Antibody substitutions against a Massilia DUF3617 protein

The target was a DUF3617 domain-containing protein from Massilia: MKTIVLLGVLLSLASMAPANSQEDASGYTTLKGAYRTYSRGIGDPGDPTAADTKIMFSIDGKAAREMFDAMGKDVKDACTEGTGTRVRTKDQERLWCSRSKQGVYSCNFGFDLKSGKSIGGIVC

The starting antibody Fv, numbered sequentially along each chain, was: VH: QVQLVQSGAEVKKPGASVKVSCKASGYIIELDPINWMRQAPGQGLEWMGWIYARQRETTYADKFQGRVTFTLDTSISTAYMELSRLRSDDTAVYYCARSYMLKGRPLNLSIWGQGTLVTVSS VL: DVVMTQSPLSLPVTLGQPASISCRSSQSVVTKNGINFLHWYLQKPGQSPQLLIYEASYRVSGVPDRFSGSGSGTDFTLKISRVEAEDVGVYYCMQTFGNSLTFGQGTKLEIK

Modelled complex:
């Protein structure tokens, strides 16, 4: 069927319709997500550039659910407390996954592109 | 270039309502939260809440809960803040500001409107 | 709500001299992976606030390097190495960690 790019209302993610992960002939399952590059702080108000040295990802759907399910027990998360959102983390929140009250799964992570090290994505 | 342009100054009587507009250009307004702040004369900044249309979320600061309503008209790229049952201590400059939102969280307030003076007097 | 407390509230400074502004939060505003959701704004006379420093220590493009931010968790500092006339205004810290956004009371910087 099709690779889903998160139909955002954002730039590079220009895909719509029923966007689901599918296993293809190579044994890979497609996934939906978004990314943003940056160089300094994660909340840099400037636009991404080709010279950026870091990248953050947010993925959802089946992949995020499978990751969440495999990450052990829920943890307390100060920013989502009281919302019904369940959170699981690894590596000091450098891998951060959640399941919302509505059953929506999301995982966030990121890398320093110069070193290749995991540095996490946006979290609370 | 990204801009937020607010409606002009208003004078209101106690008990009335005011609706301040905030028109966005240079980006799609529903993609990022619009935050509302106010600043009474000679005083500091006070956050009133935000509207994030993409996630269908609106948050009001406790102080304003029940008196303030945020709305968005995407057809004209304009956000609105309506404050009801005005009192003299609601006299302030009201600001809109855009933030990045990622994973339901505003990161910082990078783009501000020019402010709208609302004067509440008898 | 996370309460932000600035000091001093009034800061007269001789032109060319350093200035330092403190901001404390009632709760930690740093994530476990080291992101401080603490930002500094300058409101020049008659203008809207403008973002100077985001995430405690990163200068926005175009902000002079005489401005620097430091700190983590609950205690933060904005420094100006040599105050210039254009630096006059009110400085605010603001946190975006909690469920609501809160500002410090503001520090009015003036040339004496």
């Amino acid at each position: 069927m099709k690779t889903i790019v998160l139909l955002g209302v954002l730039l590079s993610l220009a895909s719509m319709a029923p966007a689901n992960s599918q296993e293809d002939a190579s044994g890979y399952t497609t996934l939906k997500g978004a990314y943003r590059t940056y160089s300094r702080g994660i909340g840099d108000p400037g636009d991404p550039t080709a010279a950026d040295t870091k990248i953050m990802f947010s993925i959802d759907g089946k992949a995020a659910r499978e990751m969440f399910d495999a990450m052990g027990k829920d943890v307390k998360d100060a920013c989502t407390e009281g919302t019904g959102t369940r959170v699981r983390t690894k590596d000091q929140e450098r891998l951060w996954c959640s399941r919302s009250k509505q059953g929506v799964y999301s995982c966030n992570f990121g890398f320093d592109l110069k070193s290749g090290k995991s540095i996490g994505g946006i979290v609370c | 270039q990204v801009q937020l342009v607010q409606s002009g100054a208003e004078v209101k009587k106690p008990g009335a309502s005011v609706k301040v507009s905030c028109k966005a250009s240079g980006y799609i307004i529903e993609l990022d939260p619009i935050n509302w702040m106010r600043q009474a004369p000679g005083q500091g900044l006070e956050w009133m809440g935000w509207i994030y249309a993409r996630q269908r979320e609106t948050t009001y600061a406790d102080k304003f809960q029940g008196r303030v309503t945020f709305t968005l008209d995407t057809s004209i790229s304009t956000a609105y803040m309506e404050l009801s049952r005005l009192r003299s201590d609601d006299t302030a400059v009201y600001y809109c500001a855009r933030s990045y939102m990622l994973k339901g969280r505003p990161l910082n307030l990078s783009i501000w409107g020019q402010g709208t003076l609302v004067t509440v007097s008898s | 709500d996370v309460v932000m407390t600035q000091s001093p509230l009034s800061l007269p400074v001789t032109l060319g001299q350093p200035a330092s502004i403190s901001c404390r939060s009632s709760q930690s505003v740093v994530t476990k992976n080291g992101i401080n959701f603490l930002h500094w704004y300058l409101q020049k006379p008659g203008q809207s606030p403008q973002l100077l420093i985001y995430e405690a220590s990163y200068r926005v493009s175009g902000v002079p390097d005489r401005f620097s931010g430091s700190g983590s968790g609950t205690d933060f500092t904005l420094k100006i190495s040599r105050v210039e006339a254009e630096d006059v205004g009110v400085y605010y810290c603001m946190q975006t960690f909690g469920n609501s956004l809160t500002f410090g009371q503001g520090t009015k910087l003036e040339i004496k």

All structures and binding changes were computed predictions, and none was confirmed by measurement.

1. Heavy-chain L102M with light-chain Y58D likely disfavored complex formation. The leucine had rested against target M56 and I122, whereas methionine met V123 in a shifted pose. The tyrosine had covered target R40 and G41, but aspartate found no lasting partner. Either loss of packing could have been responsible, and the starting antibody remained the working design.

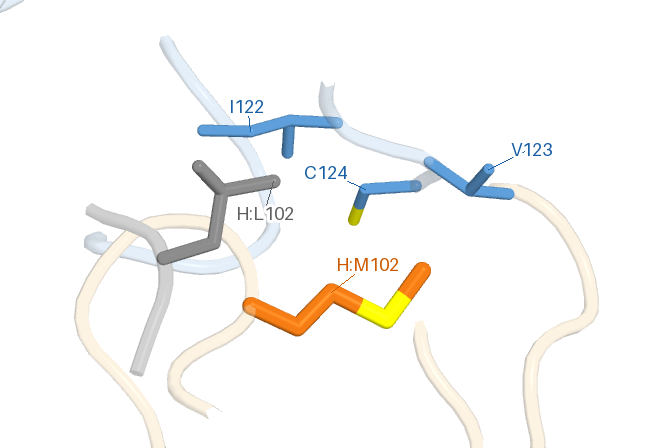
Heavy-chain L102M near target I122, V123 and C124, with the old binder laid onto the new pose (old side chain gray, new orange, target residues blue). Only one of the repeated predictions is pictured each time, with dashes for its possible hydrogen bonds; some don't hold up in repeat predictions, and the text doesn't count them.

2. I'd call heavy-chain S110D with light-chain I35A a predicted loser for binding, by a wide margin. The serine had grazed target P45, and the isoleucine had leaned on target I42. The variant could not be placed reliably, so I could only suspect that this loop tolerated added charge or reduced hydrophobic cover poorly. Neither substitution was kept.

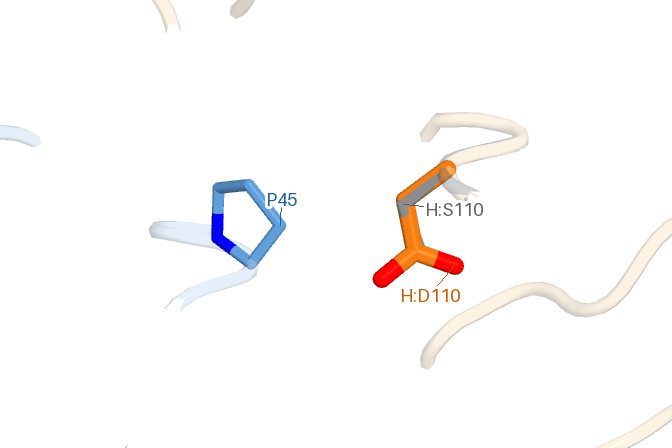
Heavy-chain S110D near target P45, with the variant laid onto the earlier pose.

3. The predicted consequence of heavy-chain E57L was preserved binding. Glutamate had made no stable contact, and leucine only brushed target S100 and Q102, which suggested a peripheral position in CDR-H2. Contacts gained elsewhere, including heavy-chain M101 against target R36 and M56, brought no net benefit. The working design stayed as it was.

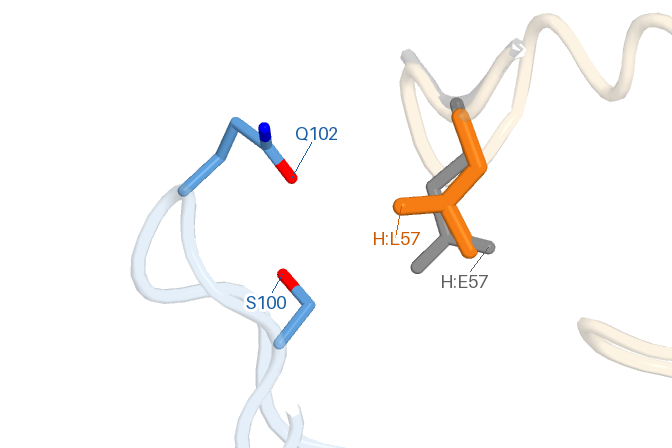
Heavy-chain E57L near target S100 and Q102, with the old binder laid onto the new pose.

4. For the heavy-chain Q55N and G104Q variant, predicted affinity rose relative to the working design. Neither position touched the target consistently before or after, so direct contacts did not explain the gain. The effect may have been indirect: heavy-chain K103 reached target I122, and the backbones of light-chain K32 and N33 formed hydrogen bonds with target E93 and Q92, respectively. Both substitutions were carried forward.

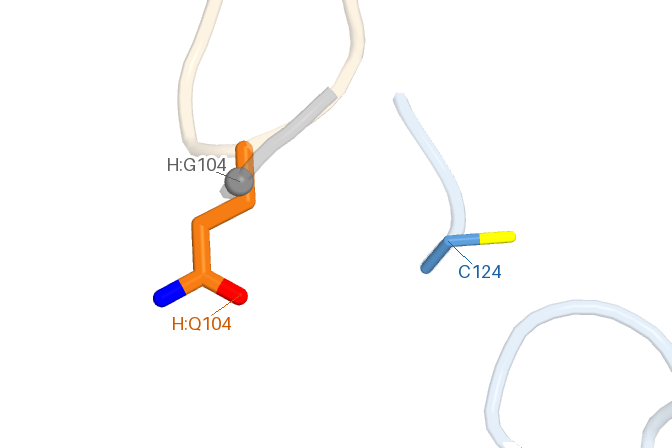
Heavy-chain G104Q, shown with target C124.

5. Light-chain R59S likely left complex formation unaffected. This CDR-L2 residue hydrogen-bonded to target R40 through its own backbone, and serine kept that bond, which probably explained why the side chain mattered little. The substitution was not adopted.

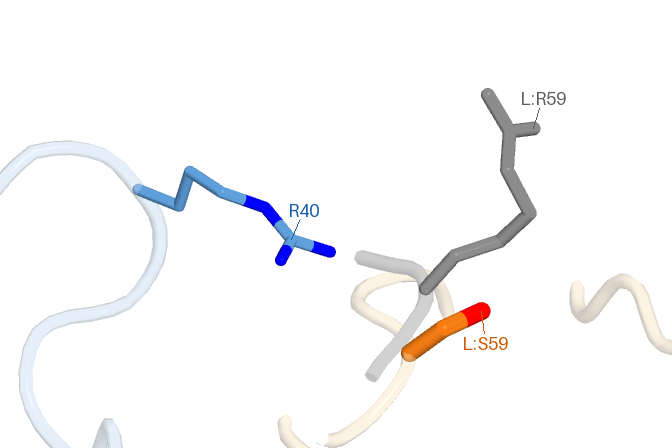
Light-chain R59S beside target R40.

6. I'd call heavy-chain L102F with K103R a predicted winner for binding. In a shifted pose, phenylalanine kept leucine's contacts with target M56 and I122 and added I42, N108 and G120, as a broader hydrophobic side chain might. Lysine had contacted target S58 and I122. Arginine instead formed salt bridges with target D77 and E93, bonded to the E93 and I122 backbones, and lay against W96, N108 and I122. Heavy-chain R54 also engaged target S58 and D60. Both CDR-H3 substitutions entered the working design, though neither could be credited alone.

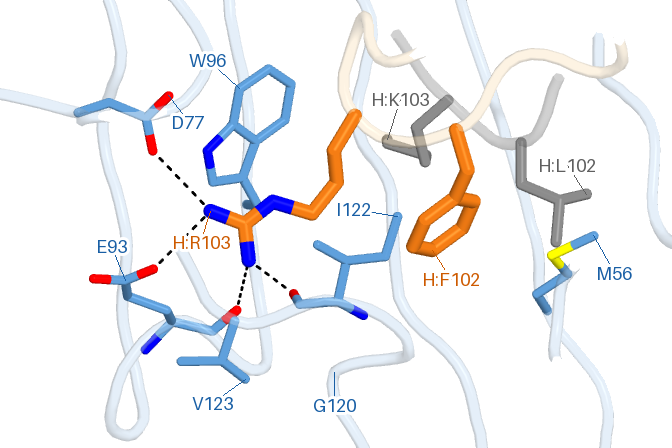
Heavy-chain L102F and K103R among target M56, D77, E93, W96 and I122, with the old binder laid onto the new pose.

7. The modelled consequence of light-chain K32F was weakened binding. In CDR-L1, lysine had formed a salt bridge with target E93, shared a backbone hydrogen bond with V123, and rested against V123 and C124. Phenylalanine held none of these, and neighboring light-chain N33 lost contact with target I122. The site seemed to suit a flexible, positive side chain better than a rigid ring, and lysine stayed.

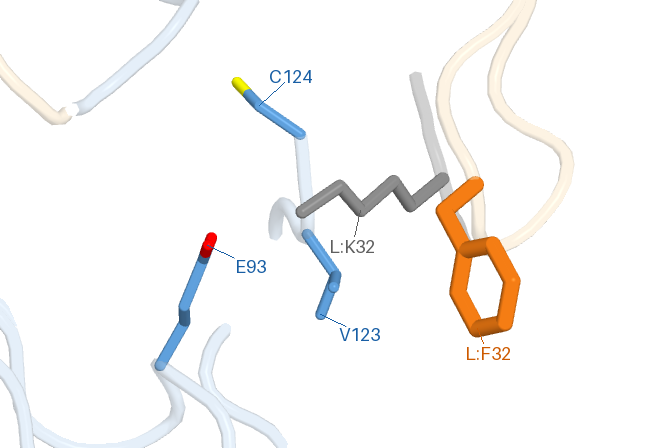
Light-chain K32F near target E93, V123 and C124.

8. For the variant with heavy-chain E57R and light-chain V60E, predicted affinity fell sharply. The original glutamate had only skimmed target Q102, while valine had sat against target P45. No dependable complex emerged to inspect. Replacing a nonpolar contact with an acid close to target D44 was a plausible cause, but the arginine could not be cleared. Both were dropped.

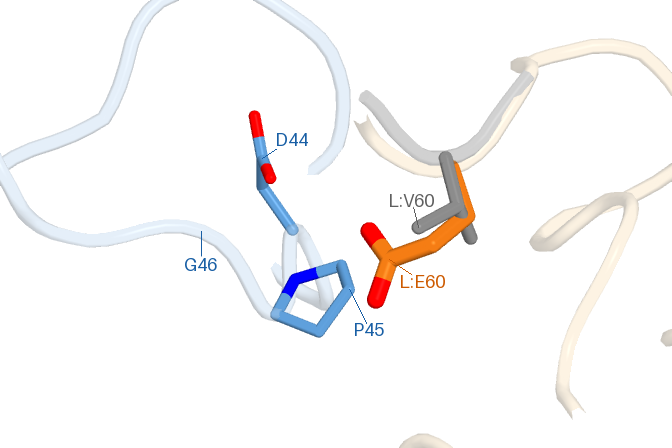
Light-chain V60E near target D44, P45 and G46, with the variant laid onto the earlier pose.

9. Heavy-chain F102V with R103D likely made no difference to complex formation. Valine still reached target I42, M56 and I122. Aspartate gave up arginine's salt bridges, yet stayed against target W96, N108 and I122 and hydrogen-bonded with the last two. I inferred that the retained packing mattered more here than positive charge, although the two substitutions could have offset each other. The working design was unchanged.

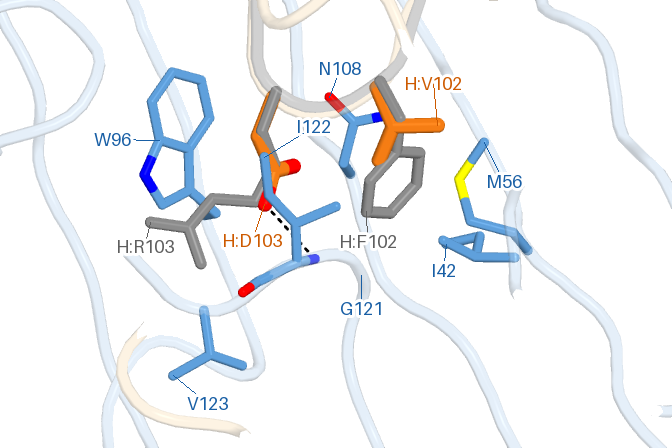
Heavy-chain F102V and R103D among target I42, M56, W96, N108 and I122.

10. I'd call heavy-chain E57Q with Y100E a loser for predicted binding. Glutamine lost a faint contact with target Q102. Where tyrosine had lain against target R36, glutamate formed a salt bridge with it and touched P45. However, the pose moved, and heavy-chain R54 lost its hydrogen bonds to target S58 and its salt bridge with D60. The new charge pair apparently did not repay those losses, and the variant was set aside.

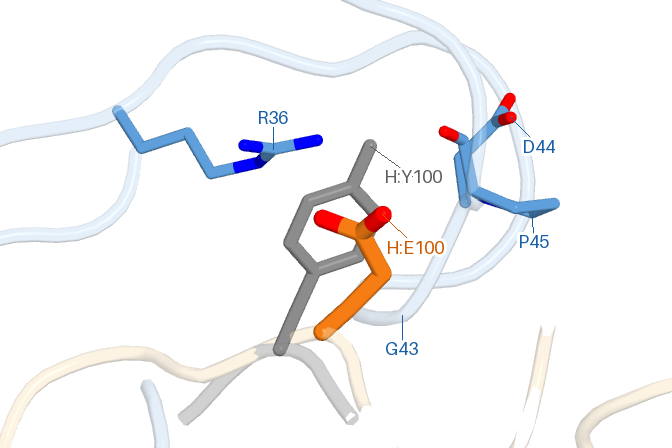
Heavy-chain Y100E near target R36, D44 and P45, with the old binder laid onto the new pose.

11. The computed consequence of heavy-chain F102Y was strengthened binding. The ring remained against target I42, M56, N108 and I122, and tyrosine added hydrogen bonds to the backbones of target F109 and G120. Next door, heavy-chain R103 exchanged its salt bridges for bonds to the target backbone at R94, N108 and G120. The added hydroxyl probably satisfied polar groups bordering the hydrophobic patch. Tyrosine joined the working design.

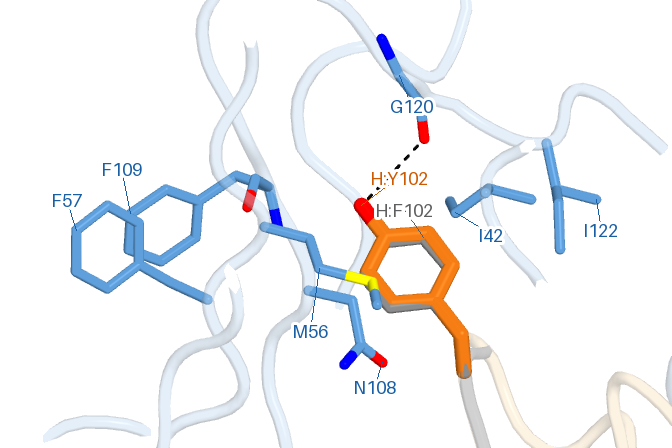
Heavy-chain F102Y among target I42, M56, N108, F109, G120 and I122.

12. For the heavy-chain R56L and Y100R variant, predicted affinity stayed level. Leucine lost the contacts arginine had made with target Q102 and V104, although heavy-chain N55 picked up the latter. The arginine replacing tyrosine stayed against target R36, bringing like charges together, but bonded to the backbone of target D44. Gains and losses seemed to cancel, and neither substitution was retained.

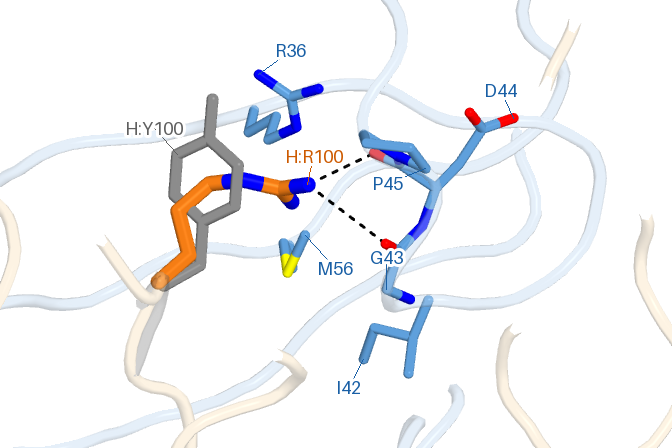
Heavy-chain Y100R near target R36, D44 and P45.

13. Light-chain N33I with Y54H likely disfavored complex formation severely. Asparagine had hydrogen-bonded to the backbones of target G121 and V123, which an isoleucine side chain cannot do. The framework tyrosine had spanned target G41, G43, D44 and P45, bonding to G41 and D44, and histidine may have lacked that reach. Without a trustworthy model of the variant complex, these explanations remained guesses. The working design was kept.

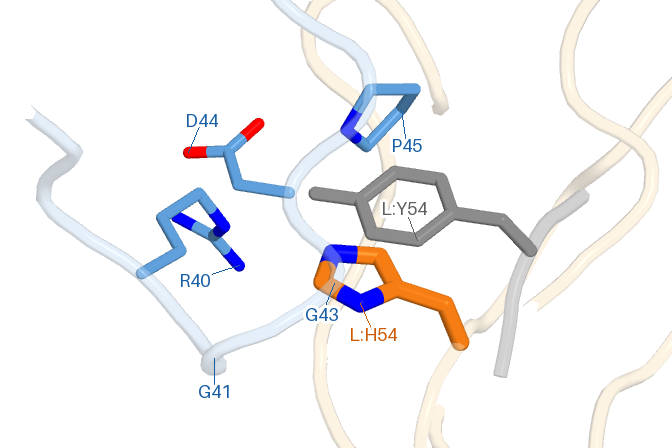
Light-chain Y54H beside target R40, G41, G43, D44 and P45.

14. I'd call heavy-chain R56L, this time alone, neutral for predicted binding. Leucine lost arginine's hydrogen bond to the backbone of target Q102 but here maintained contact with Q102 and V104. Both that bond and the charge therefore appeared dispensable. The substitution was not carried forward.

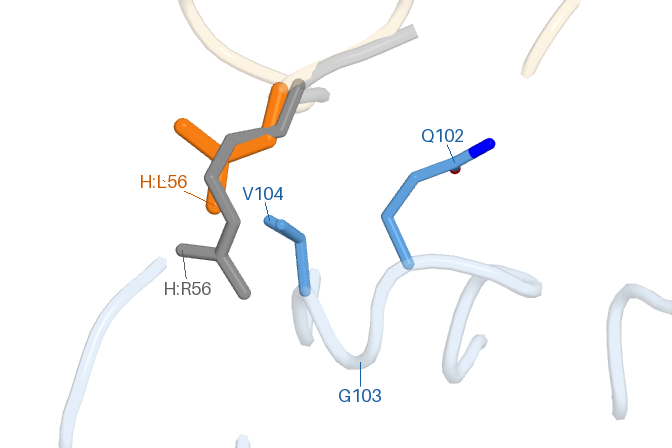
Heavy-chain R56L beside target Q102, G103 and V104.

15. The expected consequence of heavy-chain R105I with N108P was preserved binding. Arginine and asparagine had bonded to the target backbone at C79 and G43, respectively. Isoleucine instead nestled against target C79 and I122, and proline against G43. Nonpolar contact may have compensated for the missing hydrogen bonds, but the pair was not adopted.

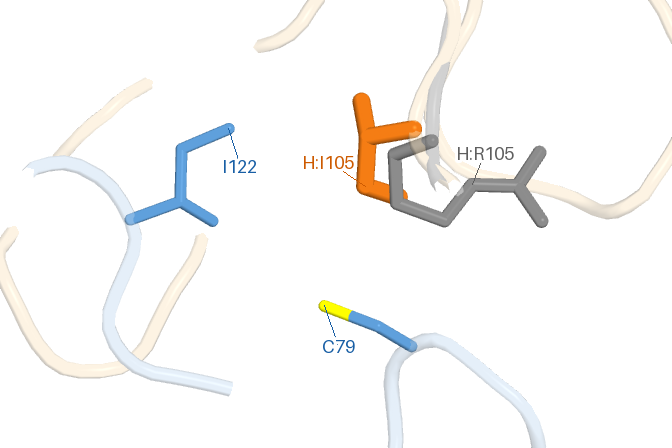
Heavy-chain R105I near target C79 and I122.

16. For the light-chain R59H variant, computed affinity stayed level with the working design. The backbone hydrogen bond to target R40 survived, as it had with serine, again suggesting that the side chain contributed little. Arginine remained in place.

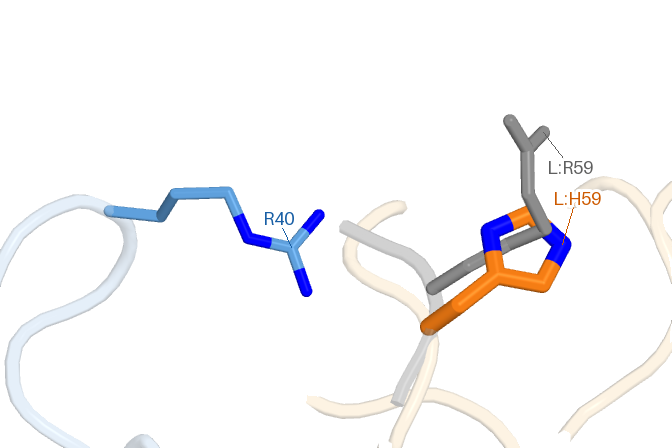
Light-chain R59H beside target R40.

The best design overall was variant 11, which carried heavy-chain Q55N, L102Y, K103R and G104Q with an unchanged light chain. Its interface was modelled with confidence, and it was predicted to bind far better than the start.

Its sequence was: VH: QVQLVQSGAEVKKPGASVKVSCKASGYIIELDPINWMRQAPGQGLEWMGWIYARNRETTYADKFQGRVTFTLDTSISTAYMELSRLRSDDTAVYYCARSYMYRQRPLNLSIWGQGTLVTVSS VL: DVVMTQSPLSLPVTLGQPASISCRSSQSVVTKNGINFLHWYLQKPGQSPQLLIYEASYRVSGVPDRFSGSGSGTDFTLKISRVEAEDVGVYYCMQTFGNSLTFGQGTKLEIK

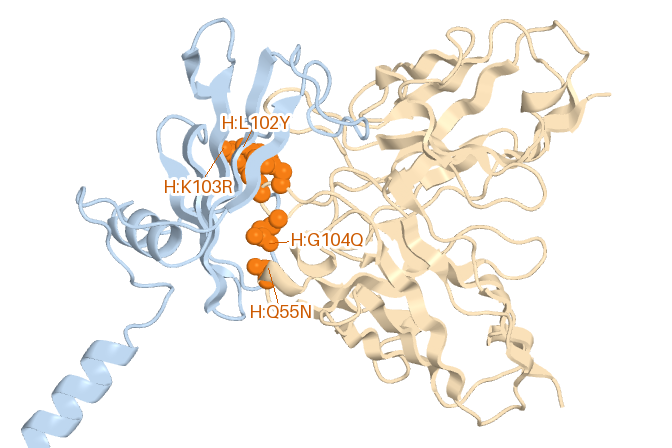
The whole final complex, with the target pale blue, the binder pale orange and the side chains that differ from the start as orange spheres.

For this target, the predictions favored a CDR-H3 that combined hydrophobic packing with hydrogen bonds to the target backbone. Heavy-chain position 102 did best with tyrosine, covering target I42, M56 and I122 while bonding to F109 and G120. Heavy-chain position 103 suited a side chain that reached target W96 and N108. Arginine served there, although its charge did not appear essential. Heavy-chain Y100 against target R36, and heavy-chain R54 against target S58 and D60, supported that arrangement.

On the light chain, the predictions favored keeping flexible, positive K32 and polar N33 beside the target's C-terminal residues. They also favored aromatic Y54 and Y58 and nonpolar I35 and V60 toward the target loop from R40 to P45. Apart from light-chain K32, that evidence came from paired substitutions. Heavy-chain position 56 and light-chain position 59 tolerated change without benefit. The changes to avoid appeared to be a bulky ring at light-chain 32, smaller or acidic side chains facing that target loop, and a new salt bridge gained at the cost of established contacts.